The target was a DNA-binding protein from Gammaproteobacteria, possibly a single domain of it. Its binding site combined helical segments, an exposed loop and a pair of strands joined by a turn.

Target sequence: MSVSESISGKYGPLLSLQELAEILHRSPDGLRIALRGEQAYAKKLNSTKVKIGRRIYFSTPAIARLISDEFLGGVVNEAS

Starting nanobody (VHH): EVQLVESGGGLVQAGGSLRLSCVASGIITDSNRLAWYRQPPGNERDWVATIVDGYTFYADSVKGRFTVSRDNAKNTLYLQMNSLEPEDTATYYCWDNDRRIWGQGTLVTVSS

Structure prediction before any mutation:
């Protein structure tokens, strides 16, 4: 089972900030603060945002791709 | 406090159809992300379908056979299930992402 299939099976096609934080093993508040920064990992995560109506979500396939490409090594490993 | 109640499950032969309903005790709007999940016997709960702001999304295993919809005036989420297969046997759960609440589930059994 691919990373994309595993995440989609549990969370579906769209992720809230809280769901993304669960996937990244971060607190929602910590993730929110990190995403306001100018670091490369923050820009990559922000690029996965999709607006649906008045809400902003993170695309599950896009997040799965970033996790697979190891760009999130800094996000997942760094703050630990 | 809002509660979700699923209904419409039952026993059906392969190739048959069922429509599930999920009634919310509170108001739902188009911006609410509502979803159906299912838990096959002995397995984890898996995502089936999502509806938000008129956009619908489906797991590959159900595309073309299942349709999610909602009627906000009735605070109700629906799942129309056609061309049912034994592999669709599961307890089906309604999920409200904004409130982070689950329904109690309704059992669907598809016999060959």

Residues were numbered sequentially along each chain, not by an antibody scheme, and all substitutions were in the binder. Every structure and binding effect described here was a model's estimate rather than a measurement.

In the starting design, which served as the first lead, framework Trp47 lay against the target's Gly9, Gly12 and Pro13, and Tyr37 hydrogen-bonded to the backbone of target Lys10. CDR2 covered the target's Pro13, Leu14, Ile52 and Gly53, while CDR1 and CDR3 supplied salt bridges.

The first step was S31D+F57L. Ser31 in CDR1 had grazed the target's Arg54, Arg55 and Tyr57, and Phe57 in CDR2 had rested on target Pro13 and Leu14. The variant underperformed badly in silico. Leu57 kept those contacts and Asp31 made a backbone hydrogen bond with target Arg55, but binder Asp98 lost its salt bridge to that arginine, perhaps a poor exchange.

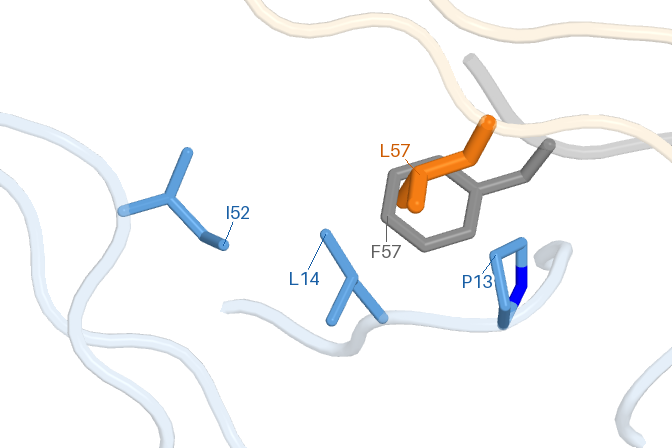
F57L beside target Pro13, Leu14 and Ile52, with the old side chain gray, the new one orange and target residues blue. The close-ups each come from a single predicted structure, whose polar contacts are dashed; only those that persist from model to model count as bonds in the text.

T50A+D53E altered two CDR2 residues that had touched target Pro13 and Gly53, respectively. The modelled interface deteriorated sharply. No reliable pose emerged, so contacts offered no explanation.

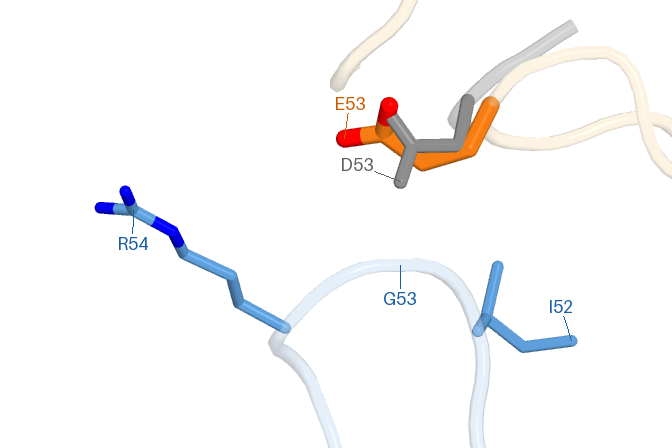
D53E near target Ile52, Gly53 and Arg54.

Next came R33T+V52S+D53Q+N97P. Arg33 in CDR1 had bridged to target Glu19, hydrogen-bonded to the Leu14 backbone and leaned on Tyr57. Val52 and Asp53 had met target Ile52 and Gly53, and Asn97 in CDR3 had hydrogen-bonded to target Glu19. This combination fell far below the lead in silico and could not be placed confidently, possibly because both partners of Glu19 were gone.

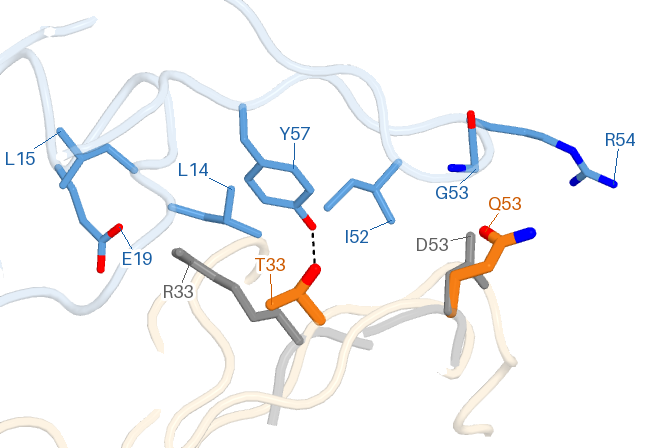
R33T and D53Q with target Leu14, Glu19, Ile52, Gly53 and Tyr57.

S31T+R33I replaced the peripheral serine and the well-connected arginine with β-branched residues. The modelled interface deteriorated severely, leaving no dependable pose. Isoleucine could not have reproduced the arginine's polar bonds.

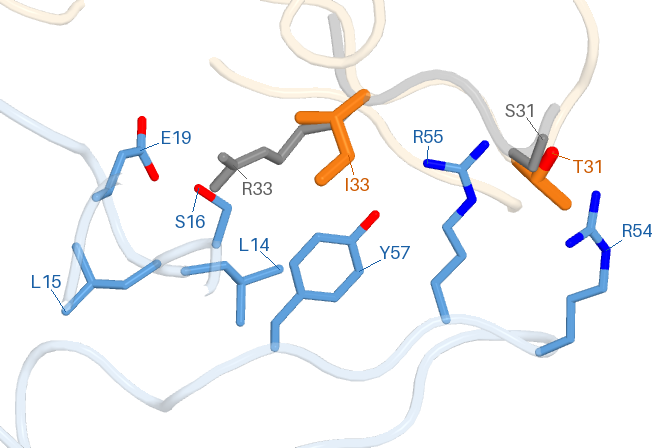
R33I and S31T among target Leu14, Glu19, Arg54, Arg55 and Tyr57.

S31T+R33S+D53S+F57L changed the same CDR1 pair, together with CDR2 contacts to target Gly53, Pro13 and Leu14. It too underperformed heavily in silico, and its uncertain placement left the cause open.

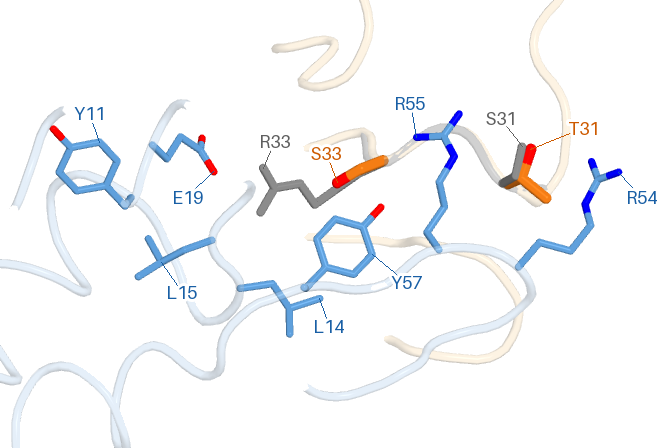
R33S and S31T, overlaid on the lead's pose, near target Leu14, Glu19, Arg55 and Tyr57.

In R33I+D53V+R100N, the outgoing residues were the arginines paired with target Glu19 and Glu22 and the aspartate beside target Gly53. The modelled interface deteriorated greatly. No pose was trustworthy, plausibly because neither glutamate retained its positive partner.

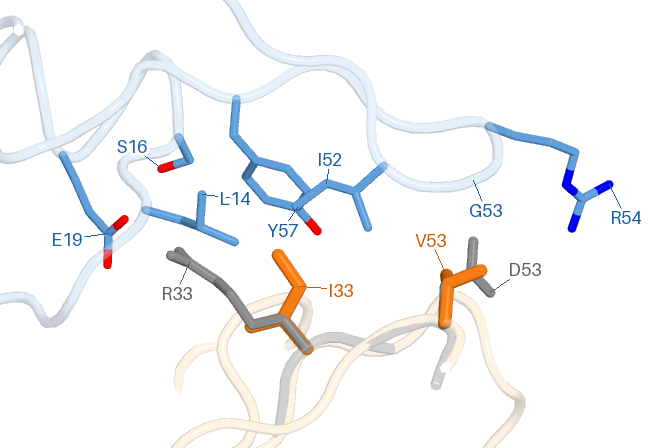
R33I and D53V, superimposed on the lead's pose, with target Leu14, Glu19, Gly53 and Tyr57.

R33L+D53E+N97Y+R100S exchanged those three residues along with Asn97, the other partner of target Glu19. It underperformed by a wide margin in silico and found no settled orientation, perhaps for the same reason.

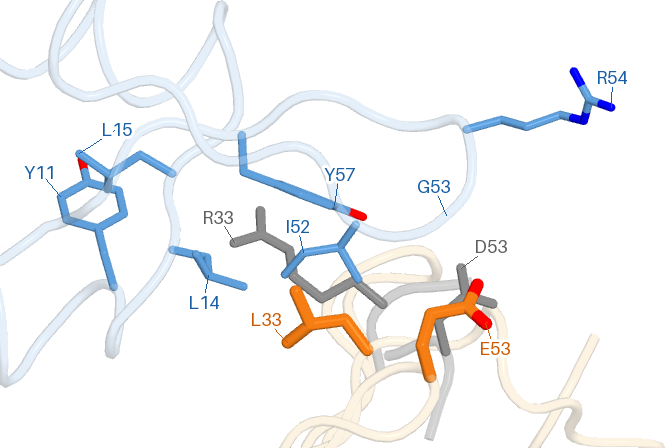
R33L and D53E beside target Leu14, Ile52, Gly53 and Tyr57.

S31E+R33Y+D53E+N97D again replaced both partners of target Glu19, as well as the loosely engaged Ser31 and the aspartate at target Gly53. The variant outperformed the starting design in silico and became the current lead. Tyr33 packed on target Leu14 and Tyr57, Glu53 reached target Ile52 as well as Gly53, and Trp47 gained target Ser8, while Glu31 remained marginal. Broader packing may have outweighed the loss of Tyr37's hydrogen bond and the repulsion between Asp97 and target Glu19. Evidently Arg33 was replaceable, and D53E was not harmful in every setting.

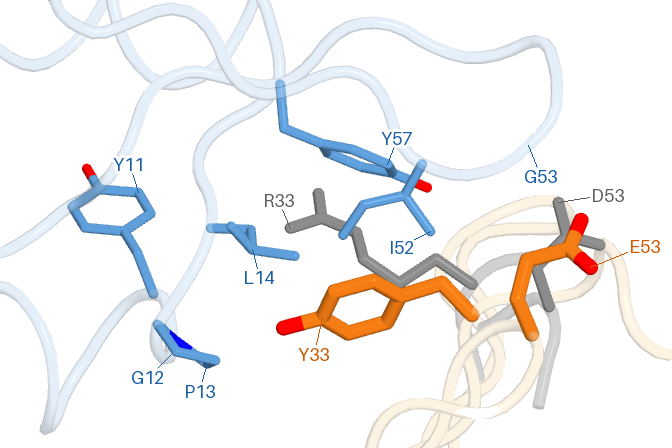
R33Y and D53E against target Leu14, Ile52, Gly53 and Tyr57.

Y33N+F57G+D97Q then removed the rings lying on the target's Leu14, Tyr57 and Pro13, and the acid facing its Glu19. The modelled interface improved, and all three substitutions were carried forward. Asn33 hydrogen-bonded to target Tyr57, and Gln97 to target Glu19 and the Leu14 backbone. Gly57 made no stable contact and Thr50 left target Pro13, but binder Tyr55 now covered both Pro13 and Leu14. Trading repulsion for hydrogen bonds probably helped, although no substitution was isolated.

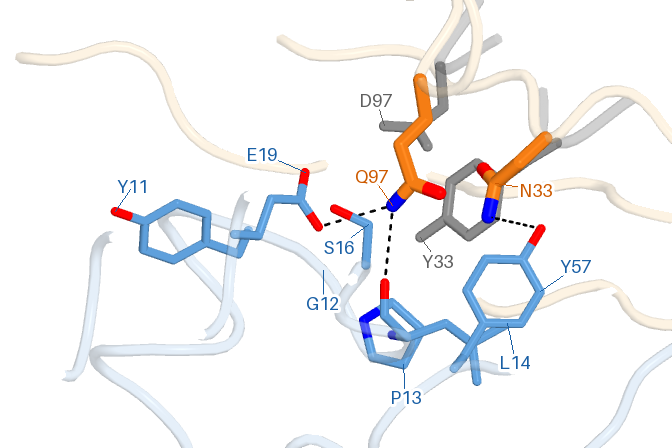
Y33N and D97Q with target Leu14, Glu19 and Tyr57.

In this lead, Glu31 formed a salt bridge with target Arg54, and Arg100 touched target Gln18 while pairing with Glu22. E31Q+V52M+Q97M+R100H changed both, plus the valine on target Ile52 and the hydrogen-bonding Gln97. It underperformed markedly in silico, with no credible pose, perhaps from losing several polar bonds at once.

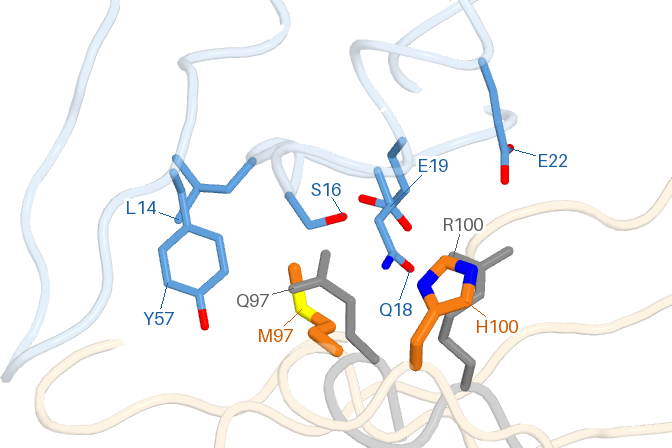
Q97M and R100H near target Leu14, Gln18, Glu19 and Glu22.

E31W+D98L put hydrophobic residues in place of the acids paired with target Arg54 and Arg55. The modelled interface deteriorated drastically. The pose became uncertain, suggesting that these arginines needed charged partners.

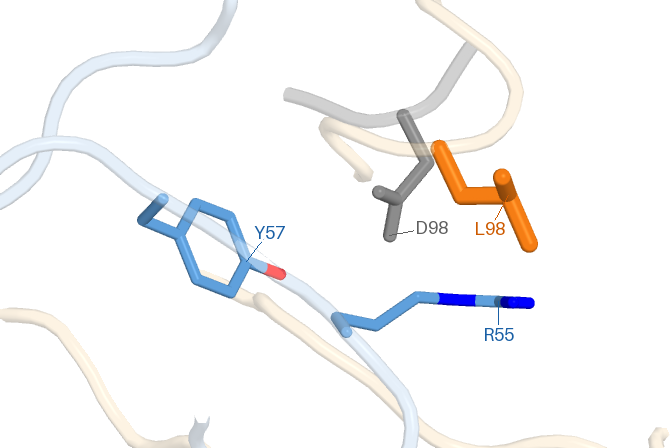
D98L beside target Arg55 and Tyr57.

E31D+N33M+Q97D shortened the partner of target Arg54 and replaced the amides bonded to target Tyr57, Leu14 and Glu19. It underperformed the current lead in silico. Asp31 bridged to both target arginines, Met33 packed on target Leu14 and Tyr57, and Asp97 hydrogen-bonded to target Ser16. However, Asp97 also restored a negative charge beside target Glu19, which, with the lost amide bonds, may have outweighed those gains.

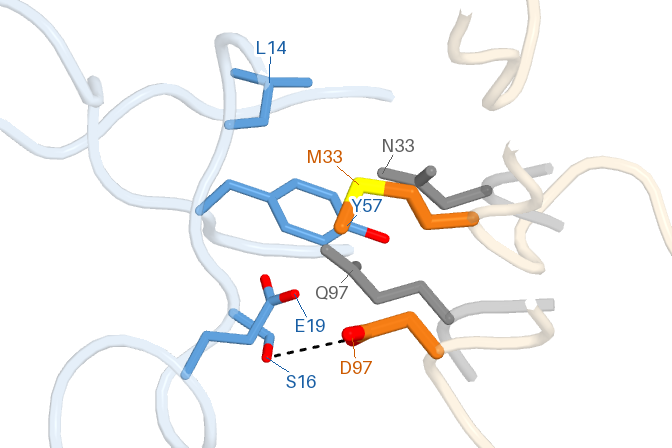
Q97D and N33M among target Leu14, Ser16, Glu19 and Tyr57.

Q97K+R100K was confined to CDR3, where Gln97 had engaged target Leu14 and Glu19, and Arg100 target Gln18 and Glu22. The modelled interface improved, making this the current lead. Lys97 formed a salt bridge with target Glu19 and hydrogen bonds to the backbone of target Tyr11 and Leu14. Lys100 hydrogen-bonded to target Gln18 without the Glu22 bridge, and Thr50 regained target Pro13. An amine suits a cluster of carboxylate and carbonyl oxygens, so Lys97 was the likelier contributor.

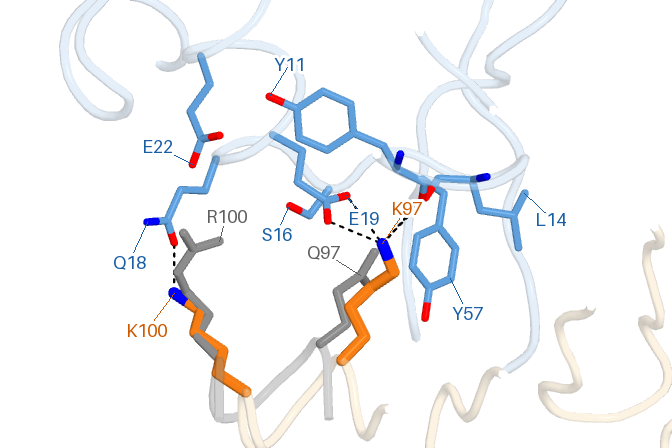
Q97K and R100K with target Tyr11, Leu14, Gln18, Glu19 and Glu22.

E31S+T50S+K97R+K100R turned both lysines into arginines and trimmed the residues touching target Arg54 and Pro13. The result underperformed severely in silico and lacked a convincing pose. Preserving the CDR3 charges was insufficient, though the responsible substitution remained unknown.

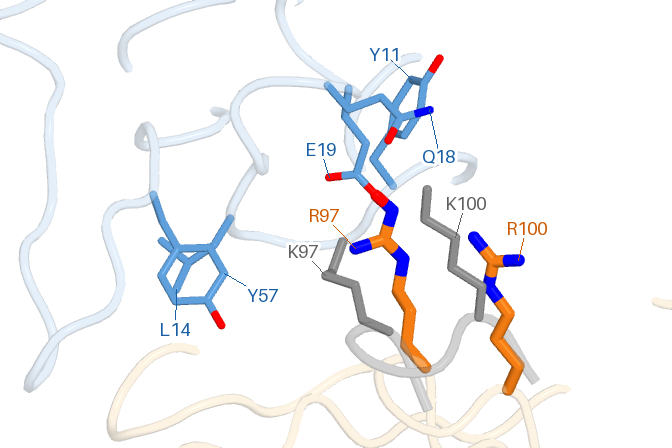
K97R and K100R near target Tyr11, Leu14, Gln18 and Glu19.

With E53H+Y55G+D98S, the outgoing residues were the glutamate on target Ile52 and Gly53, the tyrosine spanning target Pro13, Leu14 and Ile52, and the partner of target Arg55. The modelled interface deteriorated steeply, and placement was unreliable. Removing a ring and a salt bridge together may have left too little to hold the site.

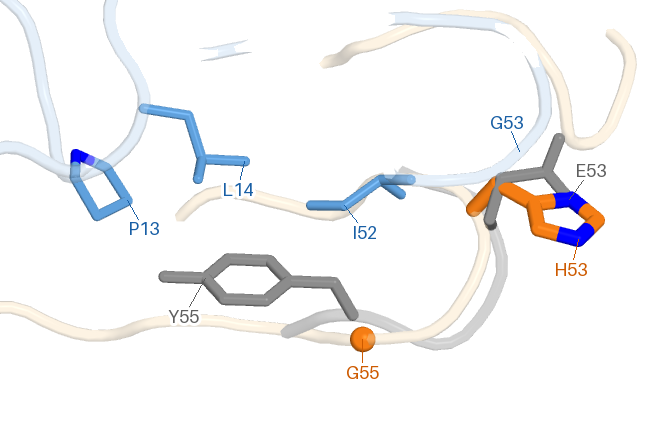
Y55G and E53H, laid onto the lead's pose, with target Pro13, Leu14, Ile52 and Gly53.

E53R+D98E reversed the charge beside target Ile52 and Gly53 and lengthened the acid paired with target Arg55. This variant underperformed in silico. Arg53 kept the packing, while Glu98 kept the bridge and added a hydrogen bond to target Tyr57. The contacts did not explain the decline, although a positive charge near target Arg54 could have been unfavorable.

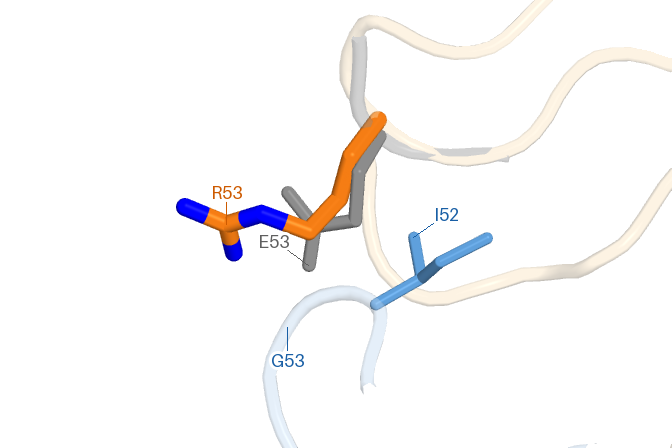
E53R against target Ile52 and Gly53.

N33M+Y55K+K100R replaced the hydrogen-bond partners of target Tyr57 and Gln18, and the tyrosine over target Pro13, Leu14 and Ile52. The modelled interface deteriorated substantially. Met33 packed on target Leu14 and Tyr57, and Arg100 retained target Gln18, but Lys55 found no lasting contact and Trp47 lost its packing on target Ser8 and Gly9. The missing aromatic cover was a plausible cause.

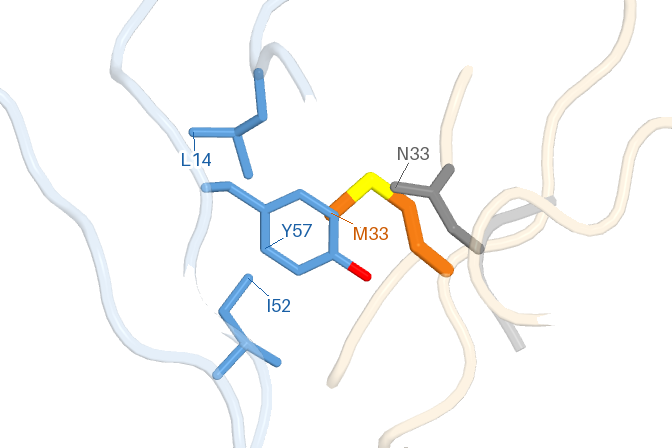
N33M beside target Leu14, Ile52 and Tyr57.

E31L+E53L+K100Y substituted largely nonpolar side chains for the charged residues meeting target Arg54, Ile52, Gly53 and Gln18. It greatly underperformed in silico, with no well-defined pose. Hydrophobic bulk apparently could not replace these charges.

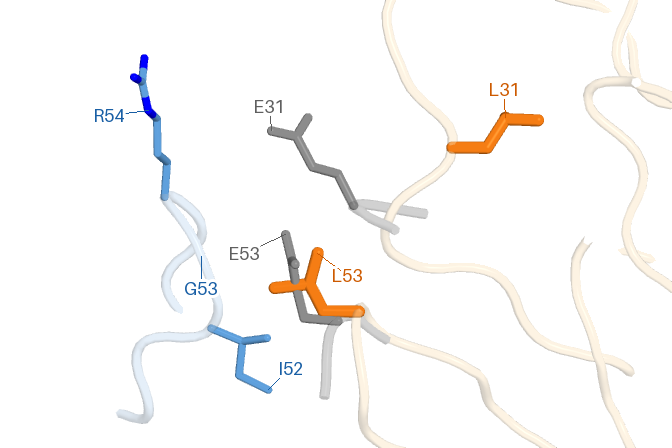
E53L and E31L near target Ile52, Gly53 and Arg54.

T50E+D98T changed the threonine on target Pro13 and the aspartate bridging to target Arg55. The modelled interface deteriorated. Glu50 still touched the proline, but Thr98 merely packed on the arginine, Asn33 lost its hydrogen bond, and Trp47 shifted from target Ser8 and Gly9 toward Tyr11. The lost polar bonds probably contributed.

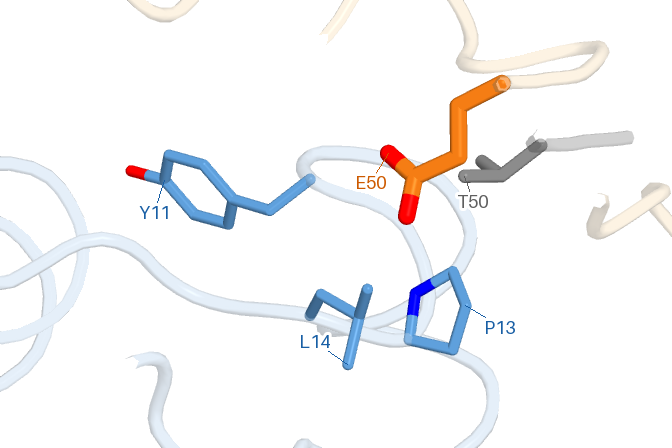
T50E with target Tyr11, Pro13 and Leu14.

The best design overall was therefore the lead established by Q97K+R100K. It differed from the start by S31E+R33N+D53E+F57G+N97K+R100K, far outperformed it in silico, and had a confidently predicted interface.

Final sequence: EVQLVESGGGLVQAGGSLRLSCVASGIITDENNLAWYRQPPGNERDWVATIVEGYTGYADSVKGRFTVSRDNAKNTLYLQMNSLEPEDTATYYCWDKDRKIWGQGTLVTVSS

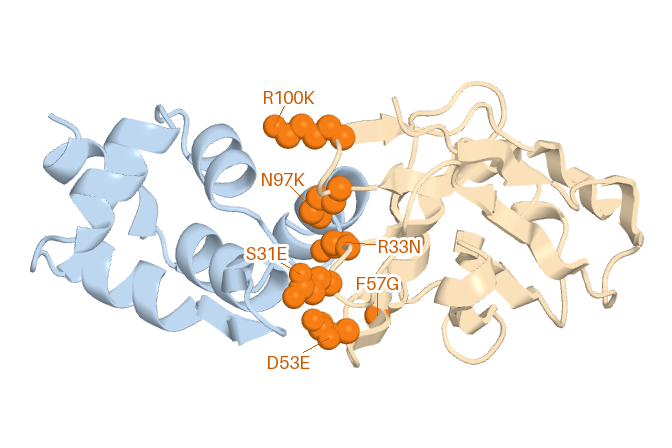
The final complex, with the target pale blue, the binder pale orange and side chains differing from the start as orange spheres.

Since no substitution was tested alone, the preferences remained inferences. The predictions favored acids at binder positions 31 and 98, facing target Arg54 and Arg55, and lysine at 97, joining target Glu19 to the nearby backbone. They also favored hydrogen-bonding side chains, Asn33 for target Tyr57 and Lys100 for target Gln18. Packing came from an aromatic residue at 55 over target Pro13, Leu14 and Ile52, supported by Thr50, Val52 and Glu53, while the unvaried Trp47 and Tyr37 held the target's Ser8–Pro13 stretch. The predictions argued against removing the Tyr55 ring, neutralizing the partners of the target's arginines or swapping charged contacts for hydrophobic bulk, and an acid facing target Glu19, though tolerated in one lead, appeared less suitable than an amide or lysine.